Designing a minibinder against F420-non-reducing hydrogenase iron-sulfur subunit D domain-containing protein

Target sequence: MYEPKIIGYLCTYCSYPGADLAGTSRIKYPPNVNIIRVLCSGRVSPELILRTFREGADGVLVGGCHFGDCHFINGNHRTAKRIPILKKILEYAGIEPQRLRLEWISASEGERFAEVVKEFTETIQGLPPIREVLR

Starting binder sequence: DEEEEEIEELVEELAETEDDEEAEELLEKLFEIGKSSKGKRYVLIFVAKHVLEINDPTFIEFLEAAAN

Structure prediction before any mutation:
């Protein structure tokens, strides 16, 4: 069993504060998640996600605001379209689509953040390390 | 070539649709057309460029390498 490298791109207004709440509330979640704060999930481009995989991440989590809560009007709607398409393209290219996960997590949902990270880590541990897929 | 033109038309529709069910149907059609080695490459290039806005060719090469 290997220890997966997971990168979490979290929206500064919703998901990042939710992750911060989980940490300050001492809610357990796997330590293998490296969190990167972004202004909006809509700025987490497919190119950035592919670069993240290419650099050795076994999984990528994108955390955004619930619909109606996005501070940049349409950022989360754009992400909601692009991520499913990217997952299908990954699968078509032979990369497990489960390695990419999009979640809408509010600032008050620290427990949900921790549960999502735990579930995602378990999912990635069930897959080979990304380096074995990328030859 | 007729296959490439069909892929281009479907990708244009995919880029413009805001209906999730339509997007899924278009992707299924694209993947069915793209079963051949040449078609698969063309589908990857066009969707990446025009729907996902990936313009750096190294990421196209990345997707192709994973596919083979």
């Amino acid at each position: 069993m290997y220890e997966p490298k997971i990168i979490g791109y979290l929206c500064t207004y919703c998901s990042y504060p939710g992750a911060d709440l989980a940490g300050t509330s001492r809610i357990k979640y796997p330590p293998n998640v490296n969190i990167i704060r972004v202004l909006c999930s809509g700025r987490v481009s497919p190119e950035l996600i592919l670069r993240t995989f290419r650099e050795g991440a076994d999984g990528v989590l994108v955390g955004g605001c619930h619909f109606g809560d996005c501070h940049f009007i349409n950022g989360n709607h754009r992400t909601a379209k692009r991520i499913p398409i990217l997952k299908k393209i990954l699968e078509y290219a032979g990369i497990e689509p489960q390695r990419l996960r999009l979640e809408w997590i509010s600032a008050s949902e620290g427990e949900r953040f921790a549960e999502v990270v735990k579930e995602f880590t378990e999912t990635i541990q069930g897959l080979p390390p990304i380096r074995e897929v990328l030859r | 070539d007729e296959e490439e033109e069909e892929i281009e038309e479907l990708v244009e529709e995919l880029a413009e649709t805001e209906d999730d069910e339509e997007a899924e149907e278009l992707l299924e059609k694209l993947f069915e057309i793209g079963k051949s080695s040449k078609g698969k490459r063309y589908v990857l290039i066009f969707v990446a460029k025009h729907v996902l806005e990936i313009n750096d060719p190294t990421f196209i090469e990345f997707l192709e390498a994973a596919a083979n």

All structures and effects described here come from computation, not from experiment.

Round 1 puts alanine in place of the binder's Glu53 and is predicted to be neutral. This loop position loses its salt bridge to the target's Arg78, which suggests that the ion pair contributes little. The parent sequence, meaning the best design so far, stays unchanged.

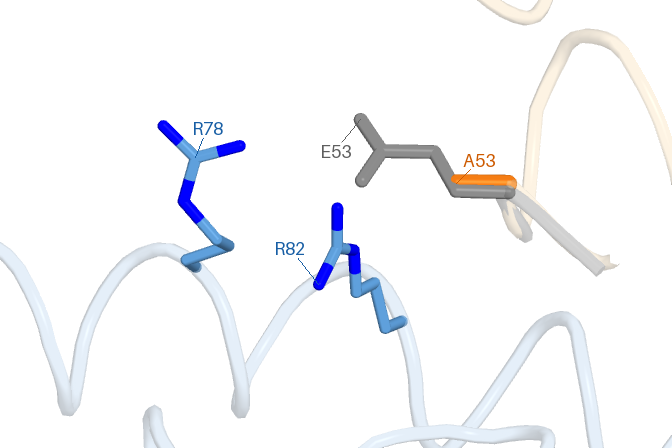
Alanine in place of Glu53 near target Arg78 and Arg82, with the old side chain gray, the new one orange and target residues blue. Dashes in these pictures mark polar contacts in a single prediction; the text follows the consensus of the predictions, so the two can differ.

Round 2 puts aspartate in place of Glu24, leucine in place of Gly34 and tyrosine in place of Asn55, and is computed to be unfavorable. In helix 2, the shorter aspartate loses the salt bridge to target Lys88. In the loops, Leu34 trades a backbone hydrogen bond to target Tyr92 for packing, and Tyr55 gains one to target Glu47. The losses may outweigh the gains.

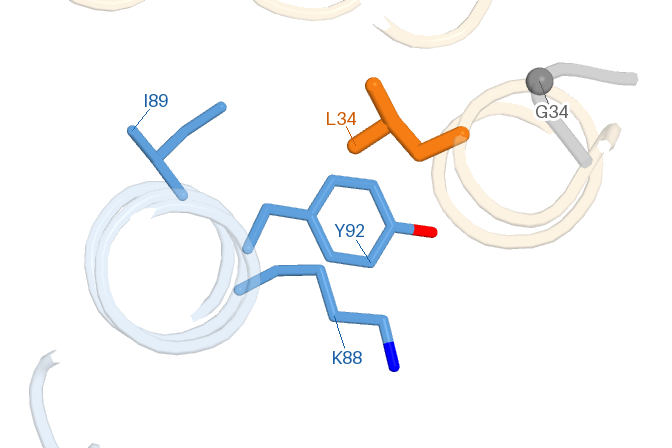
Leucine in place of Gly34 near target Lys88, Ile89 and Tyr92, with the old binder overlaid on the new pose.

In round 3, valine in place of Ile54 is predicted to be harmless but no improvement. The smaller loop residue still lies against target Pro46 and Glu47 and adds Leu50, so either branched side chain seems to fit.

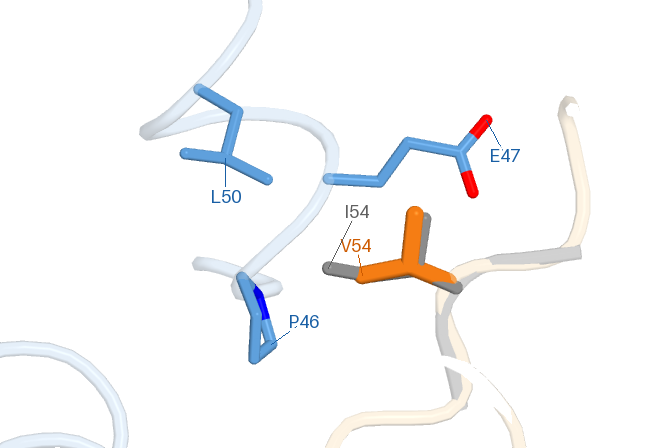
Valine in place of Ile54 beside target Pro46, Glu47 and Leu50.

With leucine in place of Phe59 and valine in place of Ala66, the round 4 design is predicted to bind more tightly. In helix 4, Leu59 keeps the ring's contacts with target Glu47, Leu50 and Arg51 but loses Arg54, while Val66 meets target Ile95 as alanine does. The binder's Ile54 now reaches target Leu50, and its Asp56 forms a salt bridge with target Arg51. A closer fit may explain the gain, though neither substitution is tested alone. Both enter the parent sequence.

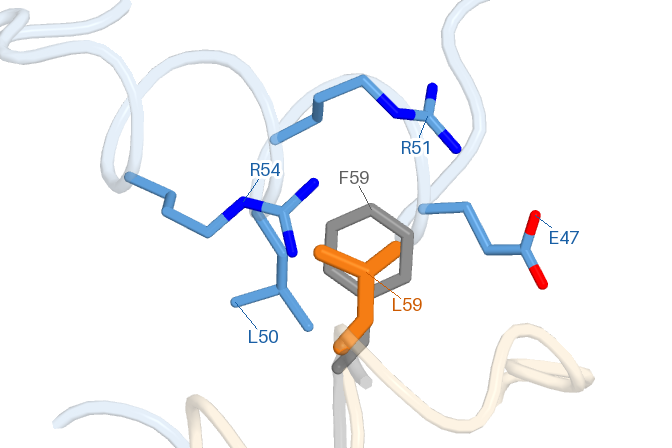
Leucine in place of Phe59 beside target Glu47, Leu50, Arg51 and Arg54.

Round 5 tries tryptophan in place of Phe31 and tyrosine in place of Leu59, a pair predicted to be deleterious. Both keep their partners, which for position 31 in helix 2 are target Lys88, Ile89 and Tyr92. However, binder Glu24 and Asp56 lose their salt bridges and Ile54 leaves target Leu50, perhaps because the bulkier side chains hold the surfaces apart.

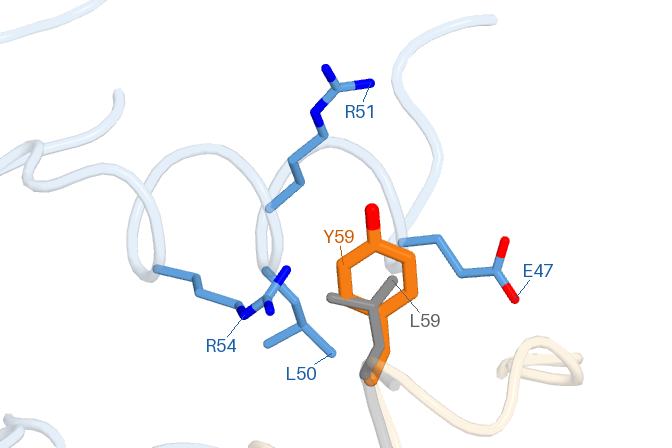
Tyrosine in place of Leu59 beside target Glu47, Leu50, Arg51 and Arg54.

Round 6 combines phenylalanine in place of Leu14, glycine in place of Phe31 and tyrosine in place of Phe62, and is predicted to be very harmful. Phe14 in helix 1 makes no lasting contact, and Tyr62 keeps the old ring's partners. Gly31 is the likeliest cause, since it gives up the packing on target Lys88, Ile89 and Tyr92, and glycine also tends to destabilize helices.

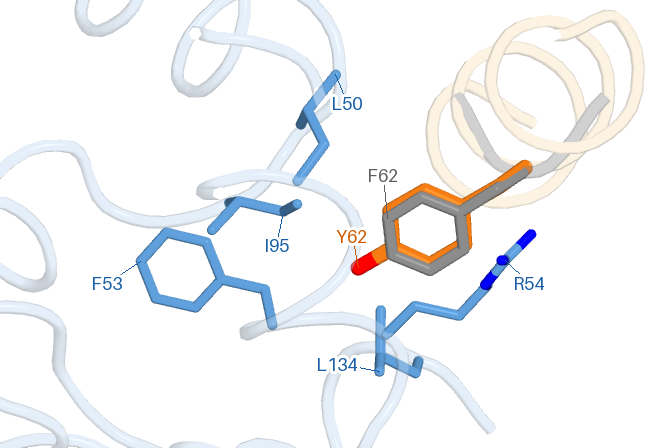
Tyrosine in place of Phe62 near target Arg54, Ile95 and Leu134.

In round 7, methionine in place of Phe62 is predicted to be beneficial. This helix 4 position keeps target Arg54 and Leu134 and exchanges Ile95 for Leu50. Nearby, binder Leu59 gains target Arg54, and binder Val66 gains target Leu134. The flexible chain probably lets the helix settle better than a rigid ring does. Met62 joins the parent sequence.

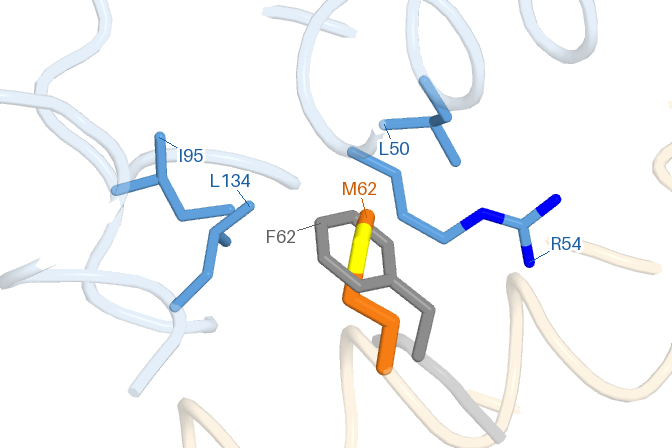
Methionine in place of Phe62 among target Leu50, Arg54, Ile95 and Leu134.

Round 8 puts leucine in place of Glu18, glutamate in place of Gly34 and lysine in place of Ala67, and is computed to be strongly unfavorable. Ala67 in helix 4 rests on target Ala93 and shares a backbone hydrogen bond with it, and lysine does neither. Leu18 only grazes target Lys81. Glu34 hydrogen bonds to target Tyr92, but binder Lys40 loses its bond to that residue's backbone. Positions 34 and 67 may have little room for long side chains.

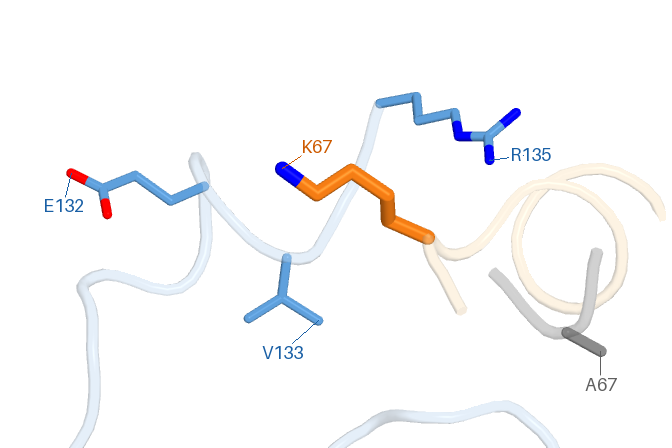
Lysine in place of Ala67 near target Glu132, Val133 and Arg135, with the old binder overlaid on the new pose.

Round 9 brings valine in place of Glu24, leucine in place of Gly39 and isoleucine in place of Leu44, and is predicted to be helpful. Position 24 loses contact with target Lys88. In helix 3, position 39 still just brushes target Tyr92, and position 44 still sits against Tyr92 and Ala93. The contacts do not explain the gain. All three pass into the parent sequence.

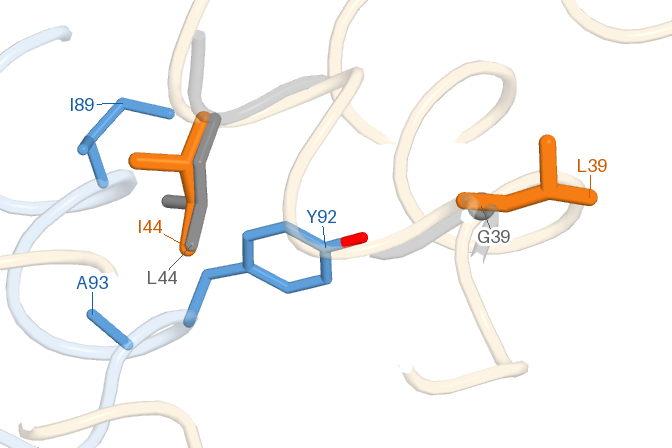
Isoleucine in place of Leu44 and leucine in place of Gly39, with target Ile89, Tyr92 and Ala93.

Round 10 returns to valine in place of Ile54, which is again predicted to be neutral. Valine loses target Glu47 but keeps Pro46 and Leu50, and these nonpolar contacts apparently suffice. The parent sequence retains isoleucine.

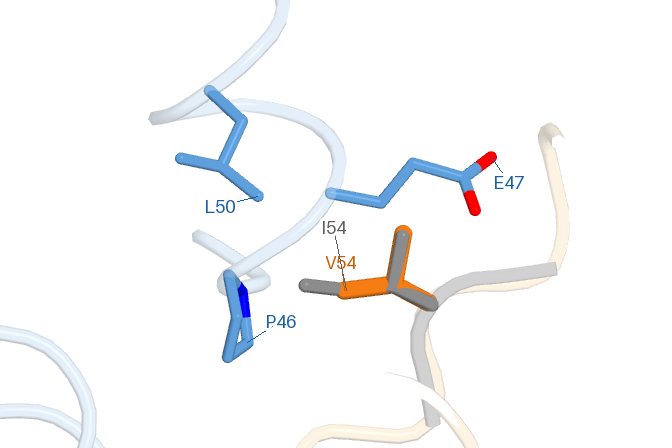
Valine in place of Ile54 near target Pro46, Glu47 and Leu50.

Round 11 pairs valine in place of Ile54 with glutamate in place of Thr58, and is computed to be neither favorable nor unfavorable. Valine behaves as before. In helix 4, a hydrogen bond to target Arg54 becomes a salt bridge with packing, whose benefit may be offset by the cost of stripping water from the charges. Neither is kept.

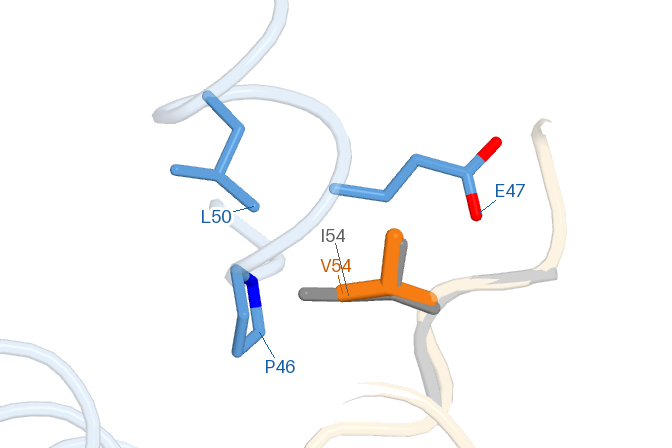
Valine in place of Ile54, with target Pro46, Glu47 and Leu50.

In round 12, leucine in place of Ala48 is predicted to be neutral. Alanine at this helix 3 position has no stable target contact, and leucine only skims target Leu50 and Ile89, probably burying too little to matter. Alanine stays.

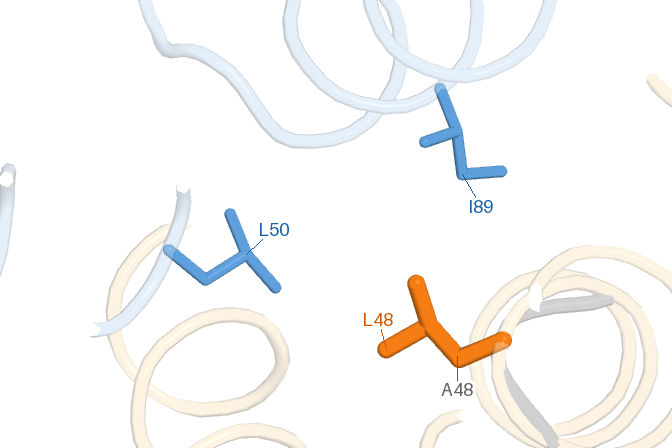
Leucine in place of Ala48 near target Leu50 and Ile89.

With glutamine in place of Lys40, isoleucine in place of Leu52 and methionine in place of Ala67, the round 13 design is predicted to bind far more weakly. In the parent sequence, Lys40 holds target Tyr92, Leu52 covers target Pro46, Ile85 and Leu86, and Ala67 meets target Ala93. The variant cannot be placed reliably on the target, so its contacts offer no explanation.

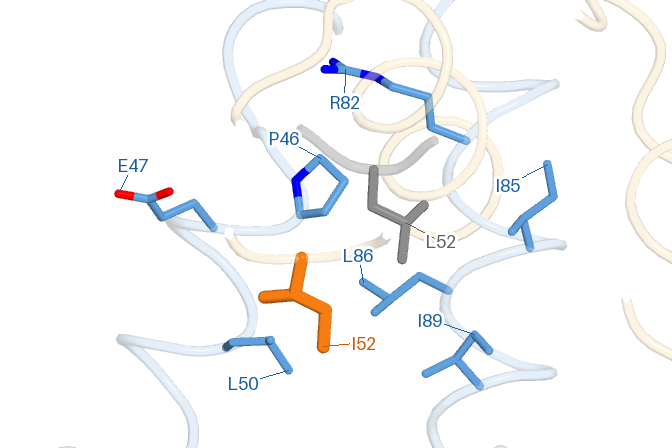
Isoleucine in place of Leu52, overlaid on the parent's pose, near target Pro46, Ile85 and Leu86.

Round 14 tries phenylalanine in place of Leu52, isoleucine in place of Met62 and alanine in place of Val66, and is predicted to be deleterious. Phe52 in helix 3 adds target Ile89, but Ile62 loses target Leu50, and Ala66 loses target Gly94, Val133 and Leu134. Thinner packing along helix 4 is a plausible cause.

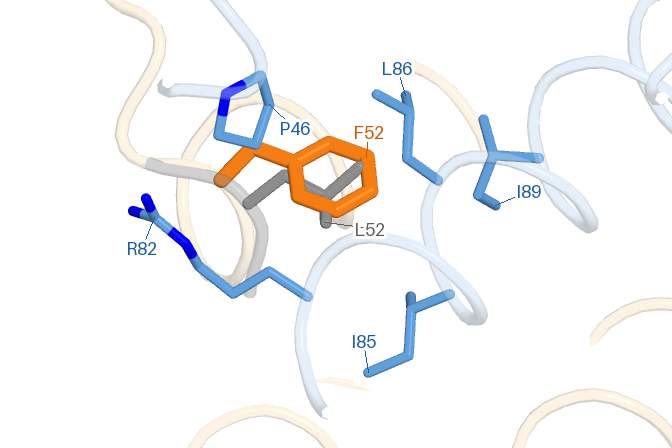
Phenylalanine in place of Leu52 near target Pro46, Ile85, Leu86 and Ile89.

Aspartate in place of Glu18, in round 15, is predicted to be neutral and is not kept. Either acid in this loop scarcely reaches target Lys81, so length seems unimportant.

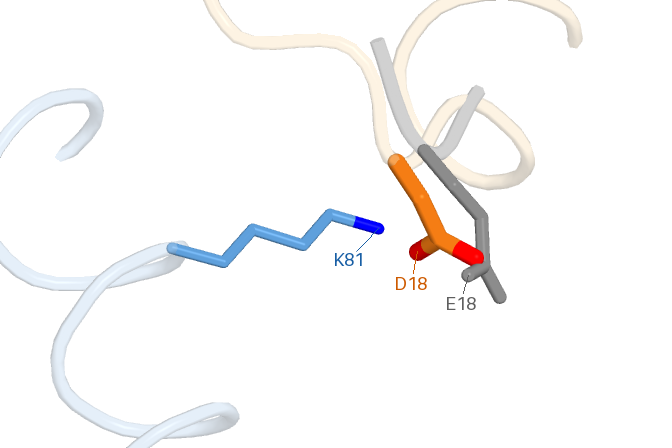
Aspartate in place of Glu18 near target Lys81.

Round 16 puts proline in place of Ser37 and is predicted to be harmless, with no gain. Neither residue engages the target, and proline is often tolerated at the start of a helix, as here in helix 3. Serine remains.

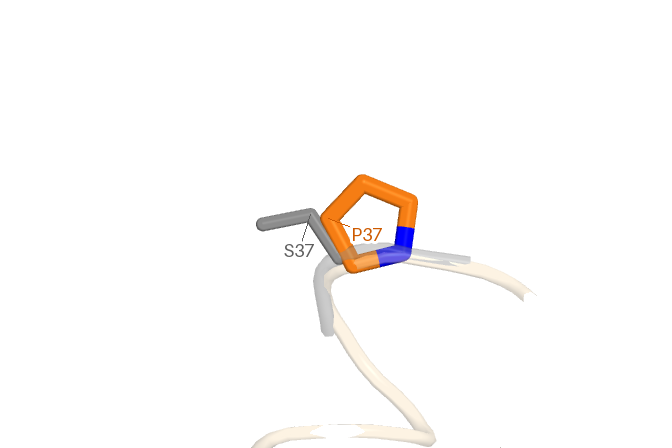
Proline in place of Ser37, with no target residue close enough to draw.

Round 17 has valine in place of Phe31 and phenylalanine in place of Val66, and is computed to be unfavorable. Val31 keeps target Tyr92 but loses Lys88 and Ile89. Phe66 reaches target Ala93, while binder Ala67 loses both its packing and its hydrogen bond there. Either the gap at 31 or crowding at 66 could be responsible.

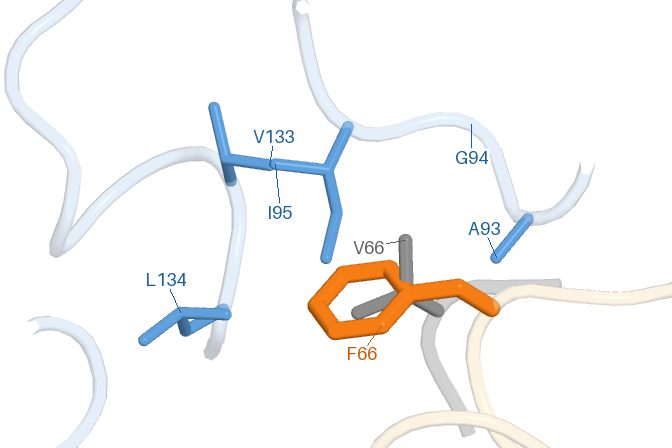
Phenylalanine in place of Val66 near target Ala93, Ile95, Val133 and Leu134.

Round 18 combines leucine in place of Glu18, glutamate in place of Leu52 and glutamine in place of Glu53, and is predicted to be severely deleterious. Leu18 makes no lasting contact, and Gln53 loses the salt bridge to target Arg78, which appears dispensable in round 1. Suspicion therefore falls on Glu52, which loses target Leu86 and sets a charge against the nonpolar Pro46 and Ile85.

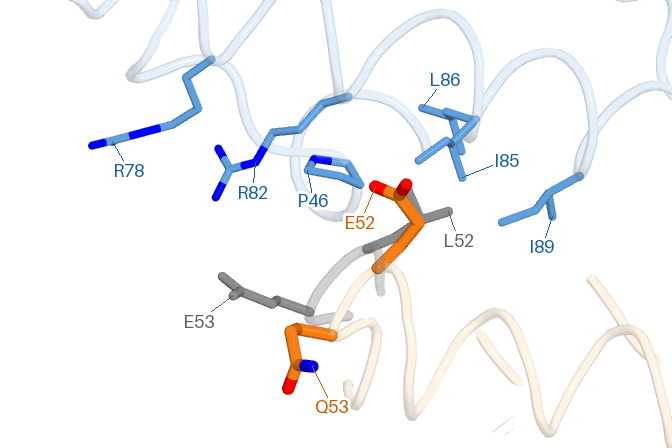
Glutamate in place of Leu52 and glutamine in place of Glu53, near target Pro46, Arg78, Ile85 and Leu86.

The best design is the parent sequence from round 9, which carries Val24, Leu39, Ile44, Leu59, Met62 and Val66 and is predicted to bind far more tightly than the start.

Final binder sequence: DEEEEEIEELVEELAETEDDEEAVELLEKLFEIGKSSKLKRYVIIFVAKHVLEINDPTLIEMLEAVAN

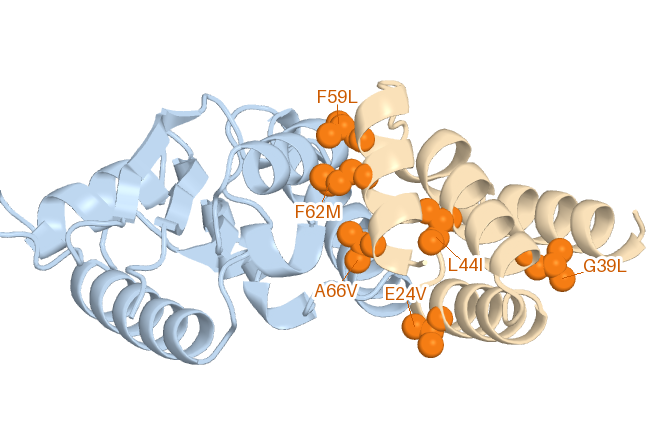
The final complex, with the target pale blue, the binder pale orange and side chains that differ from the start as orange spheres.

For this target, the predictions favor a largely nonpolar face with closely matched side chain sizes. Binder Phe31, Lys40, Val43, Ile44 and Val47 cover the target's Lys88, Ile89, Tyr92 and Ala93. Leu52 fits against target Pro46, Ile85 and Leu86, with either isoleucine or valine at binder position 54. Along helix 4, medium-sized, nonaromatic Leu59, Met62 and Val66 suit the patch around target Leu50, Arg54, Ile95 and Leu134, and small Gly34 and Ala67 allow backbone hydrogen bonds to target Tyr92 and Ala93.

The predictions disfavor replacing Phe31 with smaller or bulkier residues, charging position 52 and enlarging positions 34 or 67, although each warning rests on combined substitutions. Salt bridges from positions 53 and 58 appear to add little to predicted binding.